# Reading a Minibinder Interface: The DUF1488 Domain-Containing Protein from *Rouxiella aceris*

The target, which may be one domain of the full protein: MAWGYAGDRASAGTVETGSCRVNQGILFSDLEYCDPDSGAVVFTALADGFQIHCAISLAVMQQRFAATTPEQALALFREHRWDLEEEFEQRIRNQDFNEQGWVYLSSPDK

The starting minibinder, and the first incumbent: SQRIREIIDIILEIAGKISDLLIILRENIRKGNEAMVRKTRGRIEKDIRIMEGYLEDLREELQ

A model of the two together, with the target as the first chain:
């Protein structure tokens, strides 16, 4: 079940400037997958019309949840979804984006 | 109209999320799991606020 996007990363014509609404929330997709090229669980968020790419490395999924395979990492992401989404929401609100505009939880905090 | 269609699709997706959350809420009320009831209510409230924002966007596009 995929959600629609307001557009690509440049679709944010009304963010806070054109239509100030109090405490707009962040909507996370229900479509996550493991990207073999990056070795991460990938998903998206939508904040005030902005599409934001999110990723959690398999290394972090191993460290936090003992995931040993990509399939297990997806299952563990789904099991801990609400807690992980809450963490990513905080990172989005703190504007913790890399240079491609992703919120990327990579490299363990050791 | 492209933007209007996109906003409608987002609102419909949020409606689906709220529907799923209501099923979870009903189950946890039945089980007496008070912590999950509170957590599920909180997520429903968040999704309602997000939907309200997109409804306002839709209203602006229809002006």
């Amino acid at each position: 079940m995929a959600w629609g996007y307001a557009g690509d990363r440049a679709s944010a014509g009304t963010v806070e400037t054109g239509s100030c609404r109090v405490n707009q929330g962040i909507l996370f997709s229900d479509l996550e997958y493991c990207d073999p090229d990056s070795g991460a669980v990938v998903f998206t968020a939508l904040a005030d019309g902005f599409q934001i790419h999110c990723a959690i490395s398999l290394a972090v999924m191993q460290q936090r949840f003992a995931a040993t395979t990509p399939e297990q990492a997806l299952a563990l992401f789904r099991e801990h979804r609400w807690d992980l989404e809450e963490e990513f929401e905080q990172r989005i609100r703190n504007q913790d984006f890399n240079e491609q505009g992703w919120v990327y939880l990579s490299s363990p905090d050791k | 109209s492209q933007r209007i269609r996109e906003i409608i699709d987002i609102i419909l997706e949020i409606a689906g999320k709220i529907s799923d959350l209501l099923i979870i809420l009903r189950e946890n009320i039945r089980k007496g799991n008070e912590a999950m009831v509170r957590k599920t209510r909180g997520r429903i409230e968040k999704d309602i606020r997000i939907m309200e924002g997109y409804l306002e966007d839709l209203r602006e596009e229809l002006q």

Every structure and every outcome described here is computed; none comes from a binding experiment.

## 1. D47T

Asp47 sits on the binder's second helix, where it makes only faint contact with the target's Leu27. What happens when the mutation D47T swaps this negative charge for a small, neutral, polar side chain?

The candidate is superior by the score, so it becomes the incumbent and Thr47 is carried forward. Thr47 itself has no lasting contact with the target. The one gain lies elsewhere, where the binder's Ile10 now also touches the target's Tyr5. These contacts do not really explain the improvement.

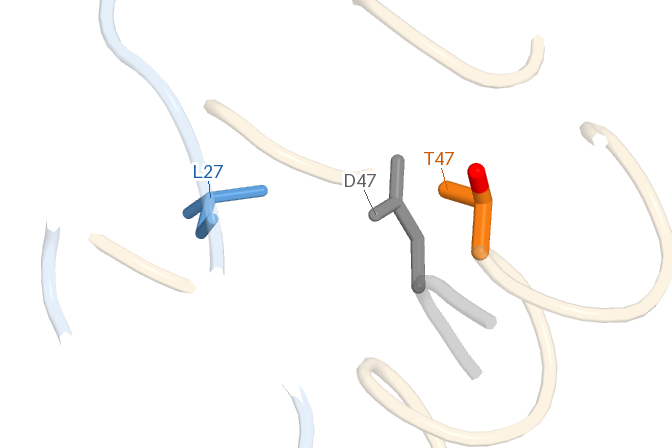
Close-up of D47T, with the old side chain in gray, the new one in orange and the target's Leu27 in blue. Each close-up shows one of several predicted models, with close polar atoms joined by dashes; some don't hold up in repeat predictions, and the text doesn't count them.

## 2. I10M

On the binder's first helix, Ile10 lies against three target residues: Trp3, Tyr5 and Leu46. Can methionine, also nonpolar but longer and more flexible, do the same job in the mutation I10M?

This candidate is expected to reduce affinity, and the incumbent stays. Met10 keeps its contact with the target's Leu46 but loses Trp3 and Tyr5. The likely reason is that smaller share of nonpolar contact.

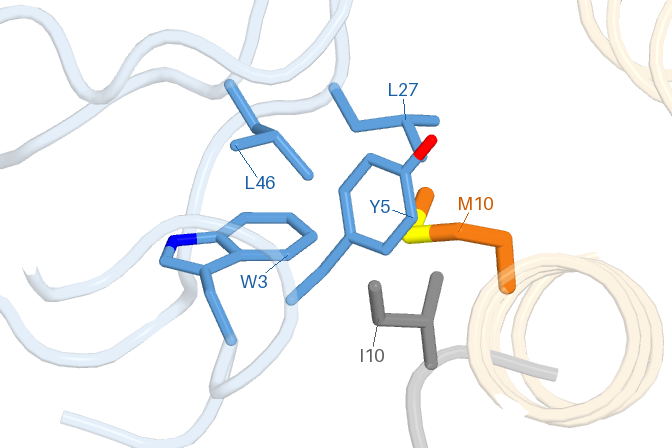
Close-up of I10M with the target's Trp3, Tyr5, Leu27 and Leu46.

## 3. K17L

Lys17, on the binder's first helix, does several things at once. It rests against the target's Leu27, hydrogen-bonds to the backbone of Phe28 and forms a salt bridge with Asp30. How does the interface fare if K17L keeps a nonpolar chain there but removes the charge?

It is predicted to diminish binding, so Lys17 remains. Leu17 now lies against the target's Asp30, with neither the salt bridge nor the hydrogen bond. Some contacts appear elsewhere: the binder's Lys46 hydrogen-bonds to the backbone of Ile26, and Ile50 reaches Leu27. Against that, Ile10 loses Leu46, and the binder's Asp20 comes near Asp30, negative beside negative. The probable cause is that a nonpolar side chain cannot satisfy the charge of Asp30.

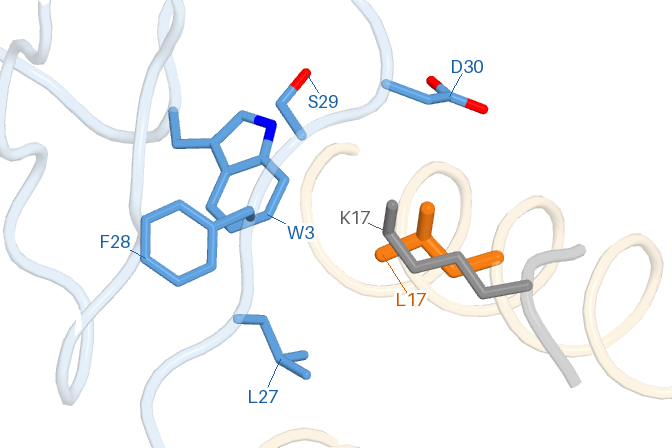
Close-up of K17L with the target's Trp3, Leu27, Phe28, Ser29 and Asp30.

## 4. K17E

The same lysine, with the same three partners on the target (Leu27, the Phe28 backbone and Asp30), can also have its charge reversed. What does K17E do?

By the score this candidate is far inferior, and the incumbent is unchanged. The model no longer places Glu17 reliably against the target. Repulsion between Glu17 and the target's Asp30, both negative, probably contributes.

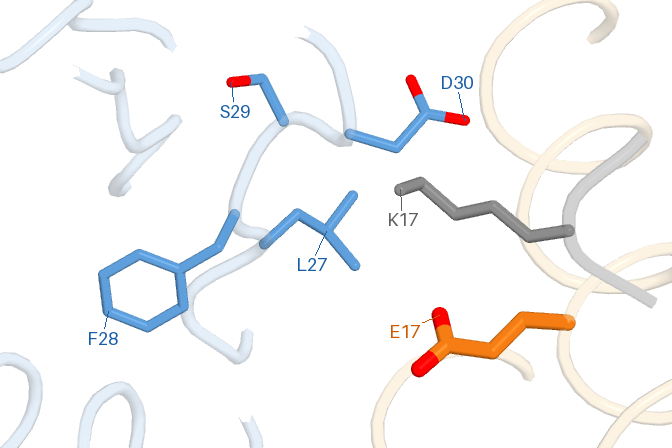
Close-up of K17E with the target's Leu27, Phe28, Ser29 and Asp30.

## 5. L21P

Leu21 lies further along the binder's first helix and contacts the target's Trp82, a large aromatic residue on a helix. Proline is nonpolar too, so is L21P a harmless mutation?

The prediction is weaker binding, and Leu21 stays in the incumbent. Pro21 still touches the target's Trp82, so the loss does not come from missing that partner. Elsewhere, Ile10 gives up Tyr5, while the binder's Glu13 is no longer close to the like-charged Asp30. Proline fits poorly in the middle of a helix, which may be what costs this candidate.

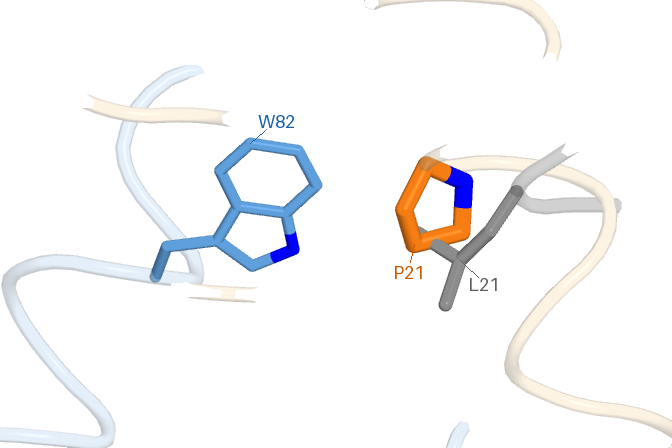
Close-up of L21P with the target's Trp82.

## 6. K39R

Lys39, on the binder's second helix, lies against the target's Trp82 and forms a salt bridge with Asp83. Does it matter which positively charged residue stands here, as K39R asks?

It does: the mutation is expected to enhance affinity. The candidate becomes the incumbent, now carrying Thr47 and Arg39. Arg39 keeps both earlier contacts and adds a salt bridge with the target's Glu86, which the binder's Arg43 now engages as well. The extra charge pairing on this acidic stretch is a reasonable explanation.

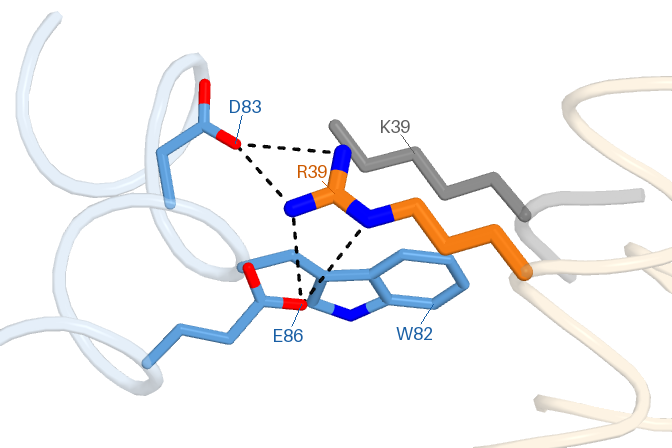
Close-up of K39R with the target's Trp82, Asp83 and Glu86.

## 7. T40L and I50T

Two mutations on the binder's second helix arrive together. Thr40 touches the target's Trp82, while Ile50 lies against Gly25 and Leu27. What follows when T40L makes the first site more nonpolar and I50T makes the second more polar?

The pair is predicted to diminish binding greatly, and neither mutation is kept. Leu40 still meets the target's Trp82, but Thr50 holds only Gly25. Ile10 also loses Trp3, and Ile24 loses Trp82. The lost nonpolar contact with Leu27 may matter, though the pair cannot show which mutation does the harm.

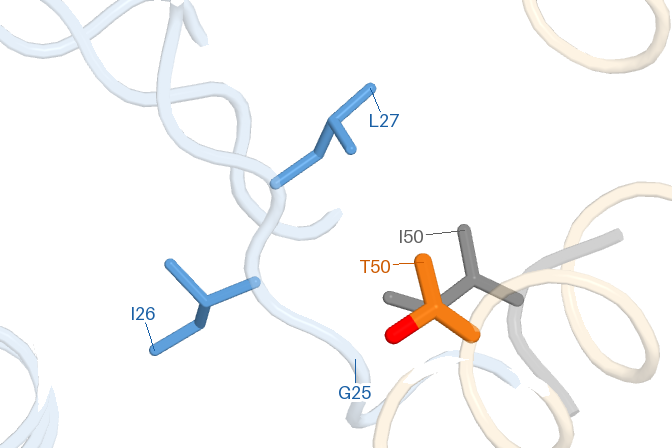
Close-up of I50T with the target's Gly25, Ile26 and Leu27.

## 8. E6V and K17H

Glu6, near the start of the binder's first helix, contacts the target's Gly4 and Tyr5. Lys17 still has Leu27, the Phe28 backbone and Asp30. Can the binder tolerate E6V together with K17H?

Far inferior by the score, this candidate leaves the incumbent in place. The binder shifts on the target, Val6 finds no stable partner, and His17 keeps only Leu27. Histidine is a weaker stand-in for lysine's positive charge, which may explain part of the loss, but E6V cannot be ruled out as a contributor.

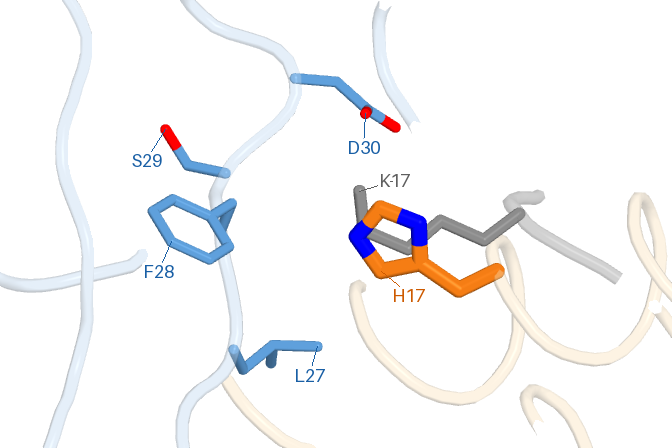
Close-up of K17H, from the pair with E6V, with the target's Leu27, Phe28, Ser29 and Asp30.

## 9. T40A

Thr40 is now tested alone. Its one partner is the target's Trp82, and T40A trims the side chain. How much does that contact count for?

Very little, it seems: predicted binding is about level with the incumbent, which stays. Ala40 has only marginal contact with the target's Trp82. Meanwhile the binder's Arg43 gains a hydrogen bond to the Trp82 backbone, and Asp20 comes near the like-charged Asp30. The new hydrogen bond may offset the smaller side chain.

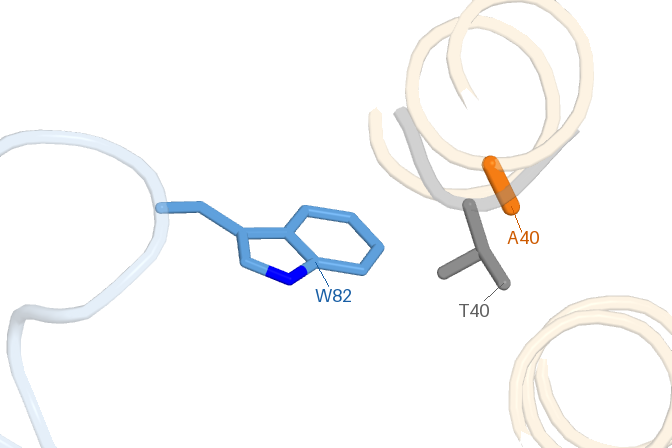
Close-up of T40A with the target's Trp82.

## 10. I24V and R39Y

Ile24, on the binder's first helix, rests against the target's Trp82. Arg39 touches the same tryptophan and pairs with Asp83 and Glu86. What if I24V shortens the first while R39Y replaces the second with an uncharged aromatic?

A large drop in affinity is expected, and both original residues remain. Neither Val24 nor Tyr39 is placed reliably at the interface. Tyrosine cannot form arginine's salt bridges, a plausible cause, although the two mutations are not separated.

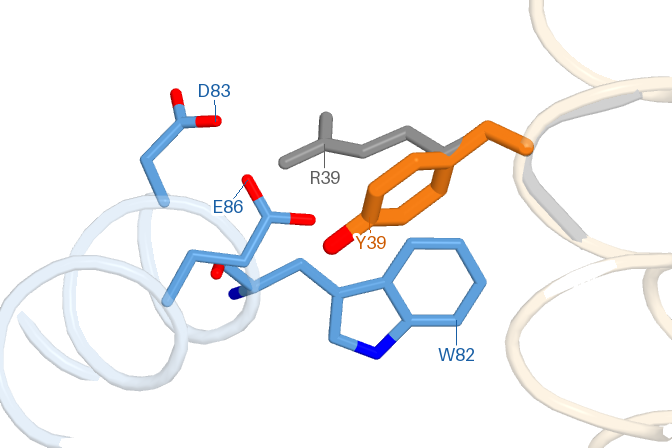
Close-up of R39Y, from the pair with I24V, laid onto the earlier design's pose, with the target's Trp82, Asp83 and Glu86.

## 11. K17H and I24A

Here K17H returns with a different companion. Lys17 has its usual partners (Leu27, the Phe28 backbone and Asp30), and Ile24 has Trp82. Does histidine do better beside I24A?

No. The candidate is predicted to weaken binding severely, and the incumbent holds. The model gives no dependable placement for His17 or Ala24. Weaker charge at one site and a smaller nonpolar side chain at the other could both contribute.

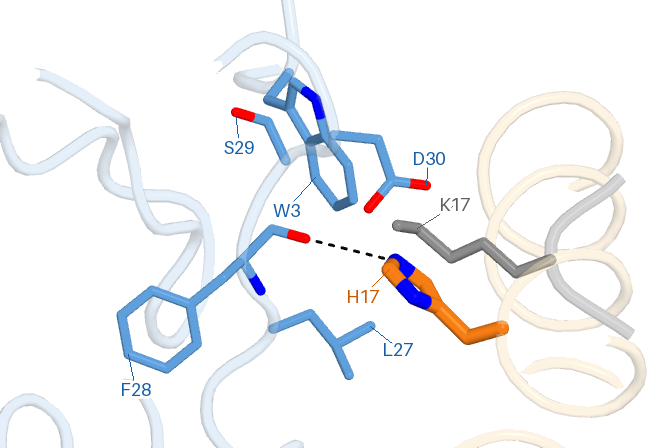
Close-up of K17H, from the pair with I24A, with the target's Trp3, Leu27, Phe28, Ser29 and Asp30.

## 12. M36W

Met36, on the binder's second helix, lies against the target's Trp82. Would M36W, which sets a second tryptophan against the first, suit this site?

The result is inferior by the score, and Met36 stays. Trp36 still contacts the target's Trp82, so the listed contacts do not account for the loss. Its bulk may simply be harder to accommodate.

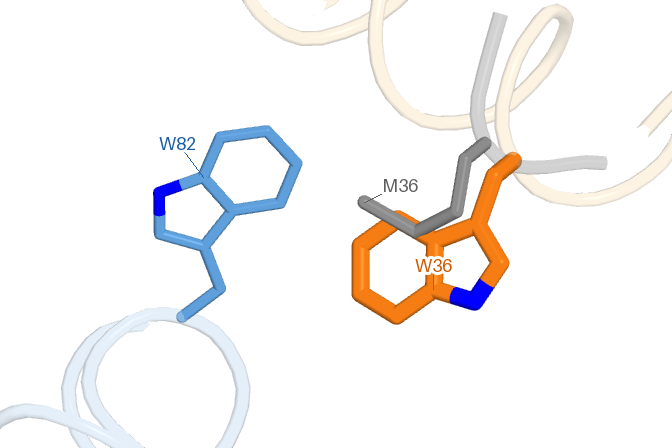
Close-up of M36W with the target's Trp82.

## 13. R3S

Arg3, near the binder's first residues, hydrogen-bonds to the target's Tyr5 and lies against it, but it also sits close to Arg9, another positive charge. Is this arginine worth keeping, or can R3S replace it?

The score barely separates the two, so the incumbent stays. Ser3 only grazes the target's Tyr5. Losing that contact may be balanced by relief from the repulsion with Arg9.

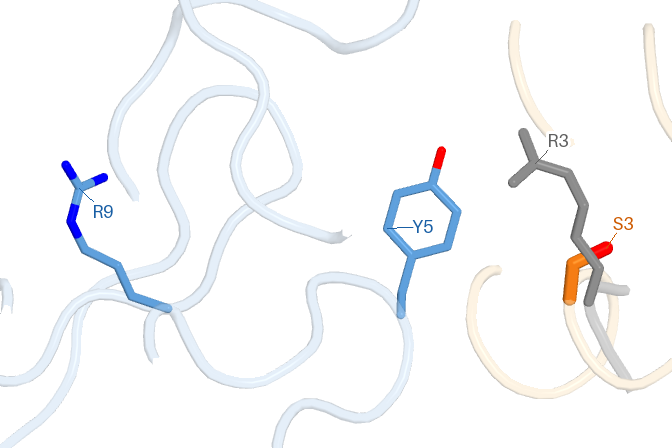
Close-up of R3S with the target's Tyr5 and Arg9.

## 14. L21I and R43E

Leu21 contacts the target's Trp82. Arg43, on the second helix, touches that tryptophan too and forms salt bridges with Glu85 and Glu86. What do L21I, a change of shape, and R43E, a reversal of charge, do together?

They are predicted to diminish binding by a wide margin, and neither is carried forward. Ile21 and Glu43 both lack a trustworthy position against the target. Glu43 would face two residues of its own charge, so repulsion is a likely factor, but the share owed to L21I is unknown.

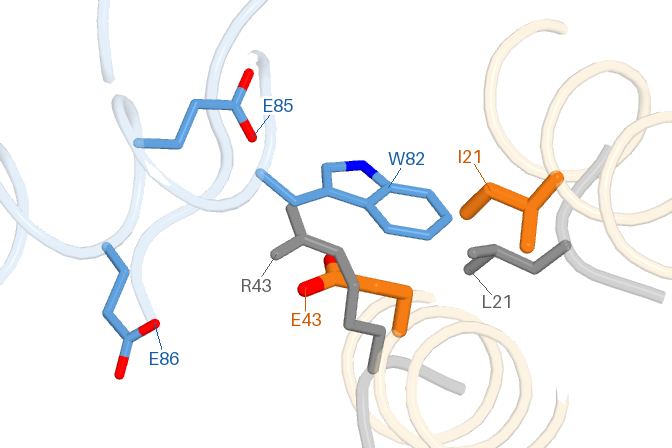
Close-up of L21I and R43E with the target's Trp82, Glu85 and Glu86.

## 15. R3Q

Arg3 again has its hydrogen bond and contact with the target's Tyr5, and its like-charged neighbor Arg9. Does a longer polar replacement, R3Q, behave differently from serine?

Expected affinity is essentially unchanged, and Arg3 remains in the incumbent. Gln3 makes only slight contact with the target's Tyr5. As with serine, a lost contact and a relieved repulsion may roughly cancel.

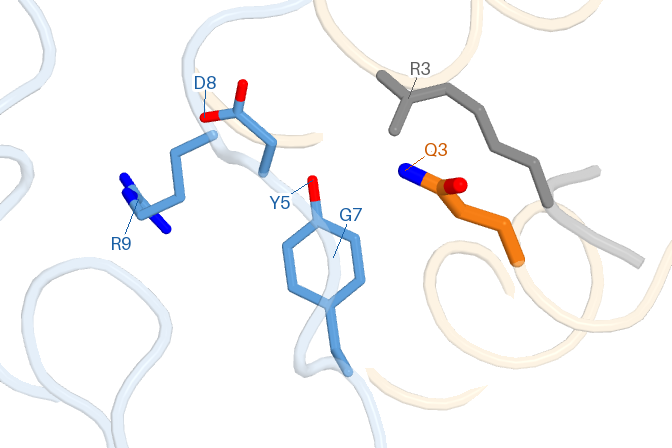
Close-up of R3Q with the target's Tyr5, Gly7, Asp8 and Arg9.

## 16. E13M and D20N

Two acidic residues on the binder's first helix change together. Glu13 lies against the target's Trp3, and Asp20 has no stable partner. What comes of making one nonpolar and the other neutral but polar?

The pair is predicted to boost binding. It becomes the incumbent, adding Met13 and Asn20 to Thr47 and Arg39. The binder shifts: Met13 meets the target's Leu46, and Asn20 hydrogen-bonds to Asp30. Arg43 gains a hydrogen bond to the Trp82 backbone, Lys46 gains one to the Ile26 backbone, and Thr47 now touches Leu27, which Lys17 gives up. Removing negative charge near Asp30 may help, but the mutations' separate shares are unknown.

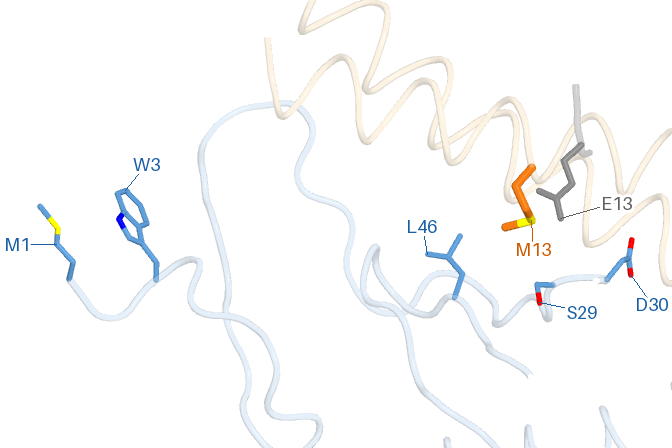
Close-up of E13M, from the pair with D20N, with the target's Met1, Trp3, Ser29, Asp30 and Leu46.

## 17. I50M

Ile50, on the binder's second helix, rests against the target's Gly25 and Leu27. Does the longer, more flexible methionine of I50M improve on it?

Affinity is expected to fall, so Ile50 stays. Met50 touches Gly25, Ile26 and Leu27, and its backbone hydrogen-bonds to Asn23. Met13 and Lys17 also reach Leu27, and Tyr54 swaps Gly49 for Asn23. In exchange, Lys46 loses its hydrogen bond to the Ile26 backbone and Thr47 loses Leu27. With gains and losses this mixed, the contacts give no clear reason.

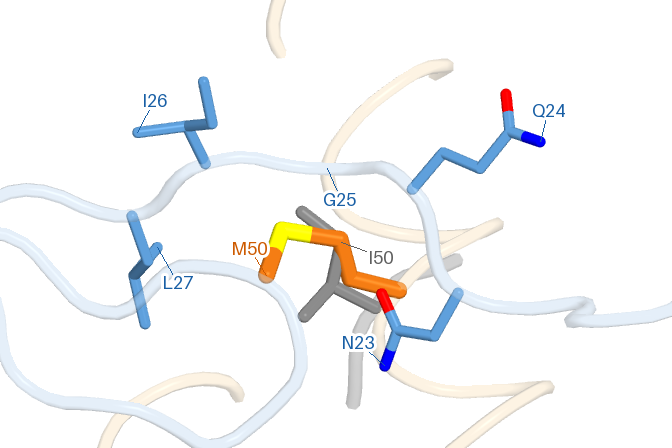
Close-up of I50M with the target's Asn23, Gln24, Gly25, Ile26 and Leu27.

## The best design

The last incumbent is the best overall, carrying D47T, K39R, E13M and D20N, and its predicted binding is far better than the starting design's: SQRIREIIDIILMIAGKISNLLIILRENIRKGNEAMVRRTRGRIEKTIRIMEGYLEDLREELQ

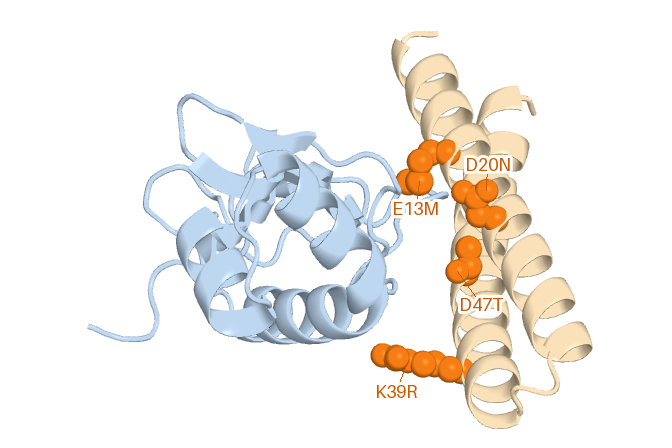
The whole final complex, with the target in pale blue, the binder in pale orange and the side chains that differ from the start as orange spheres.

## What this target wants from a binder

The predictions favor positive charge facing the target's acidic residues. Position 17 needs lysine, beside Asp30: leucine and glutamate both do worse alone, and histidine appears only in pairs that fail badly. Position 39 prefers arginine to lysine, near Asp83 and Glu86. Arginine at 43 suits Glu85 and Glu86, though its reversal was tested only alongside L21I.

Around the target's Trp82, the predictions favor leucine at 21 over proline, and methionine at 36 over tryptophan. Isoleucine at 24 looks useful, but it was changed only in pairs. Position 40 is tolerant, since alanine does about as well as threonine.

Isoleucine is preferred to methionine at position 10, near Leu46, and at position 50, near Gly25 and Leu27. Threonine improves on aspartate at 47, while methionine at 13 and asparagine at 20 are supported only as a pair. Position 3 matters little.

What to avoid, then, is negative charge facing the acidic residues, proline within the first helix, and the assumption that a larger side chain or more contacts must mean a better binder.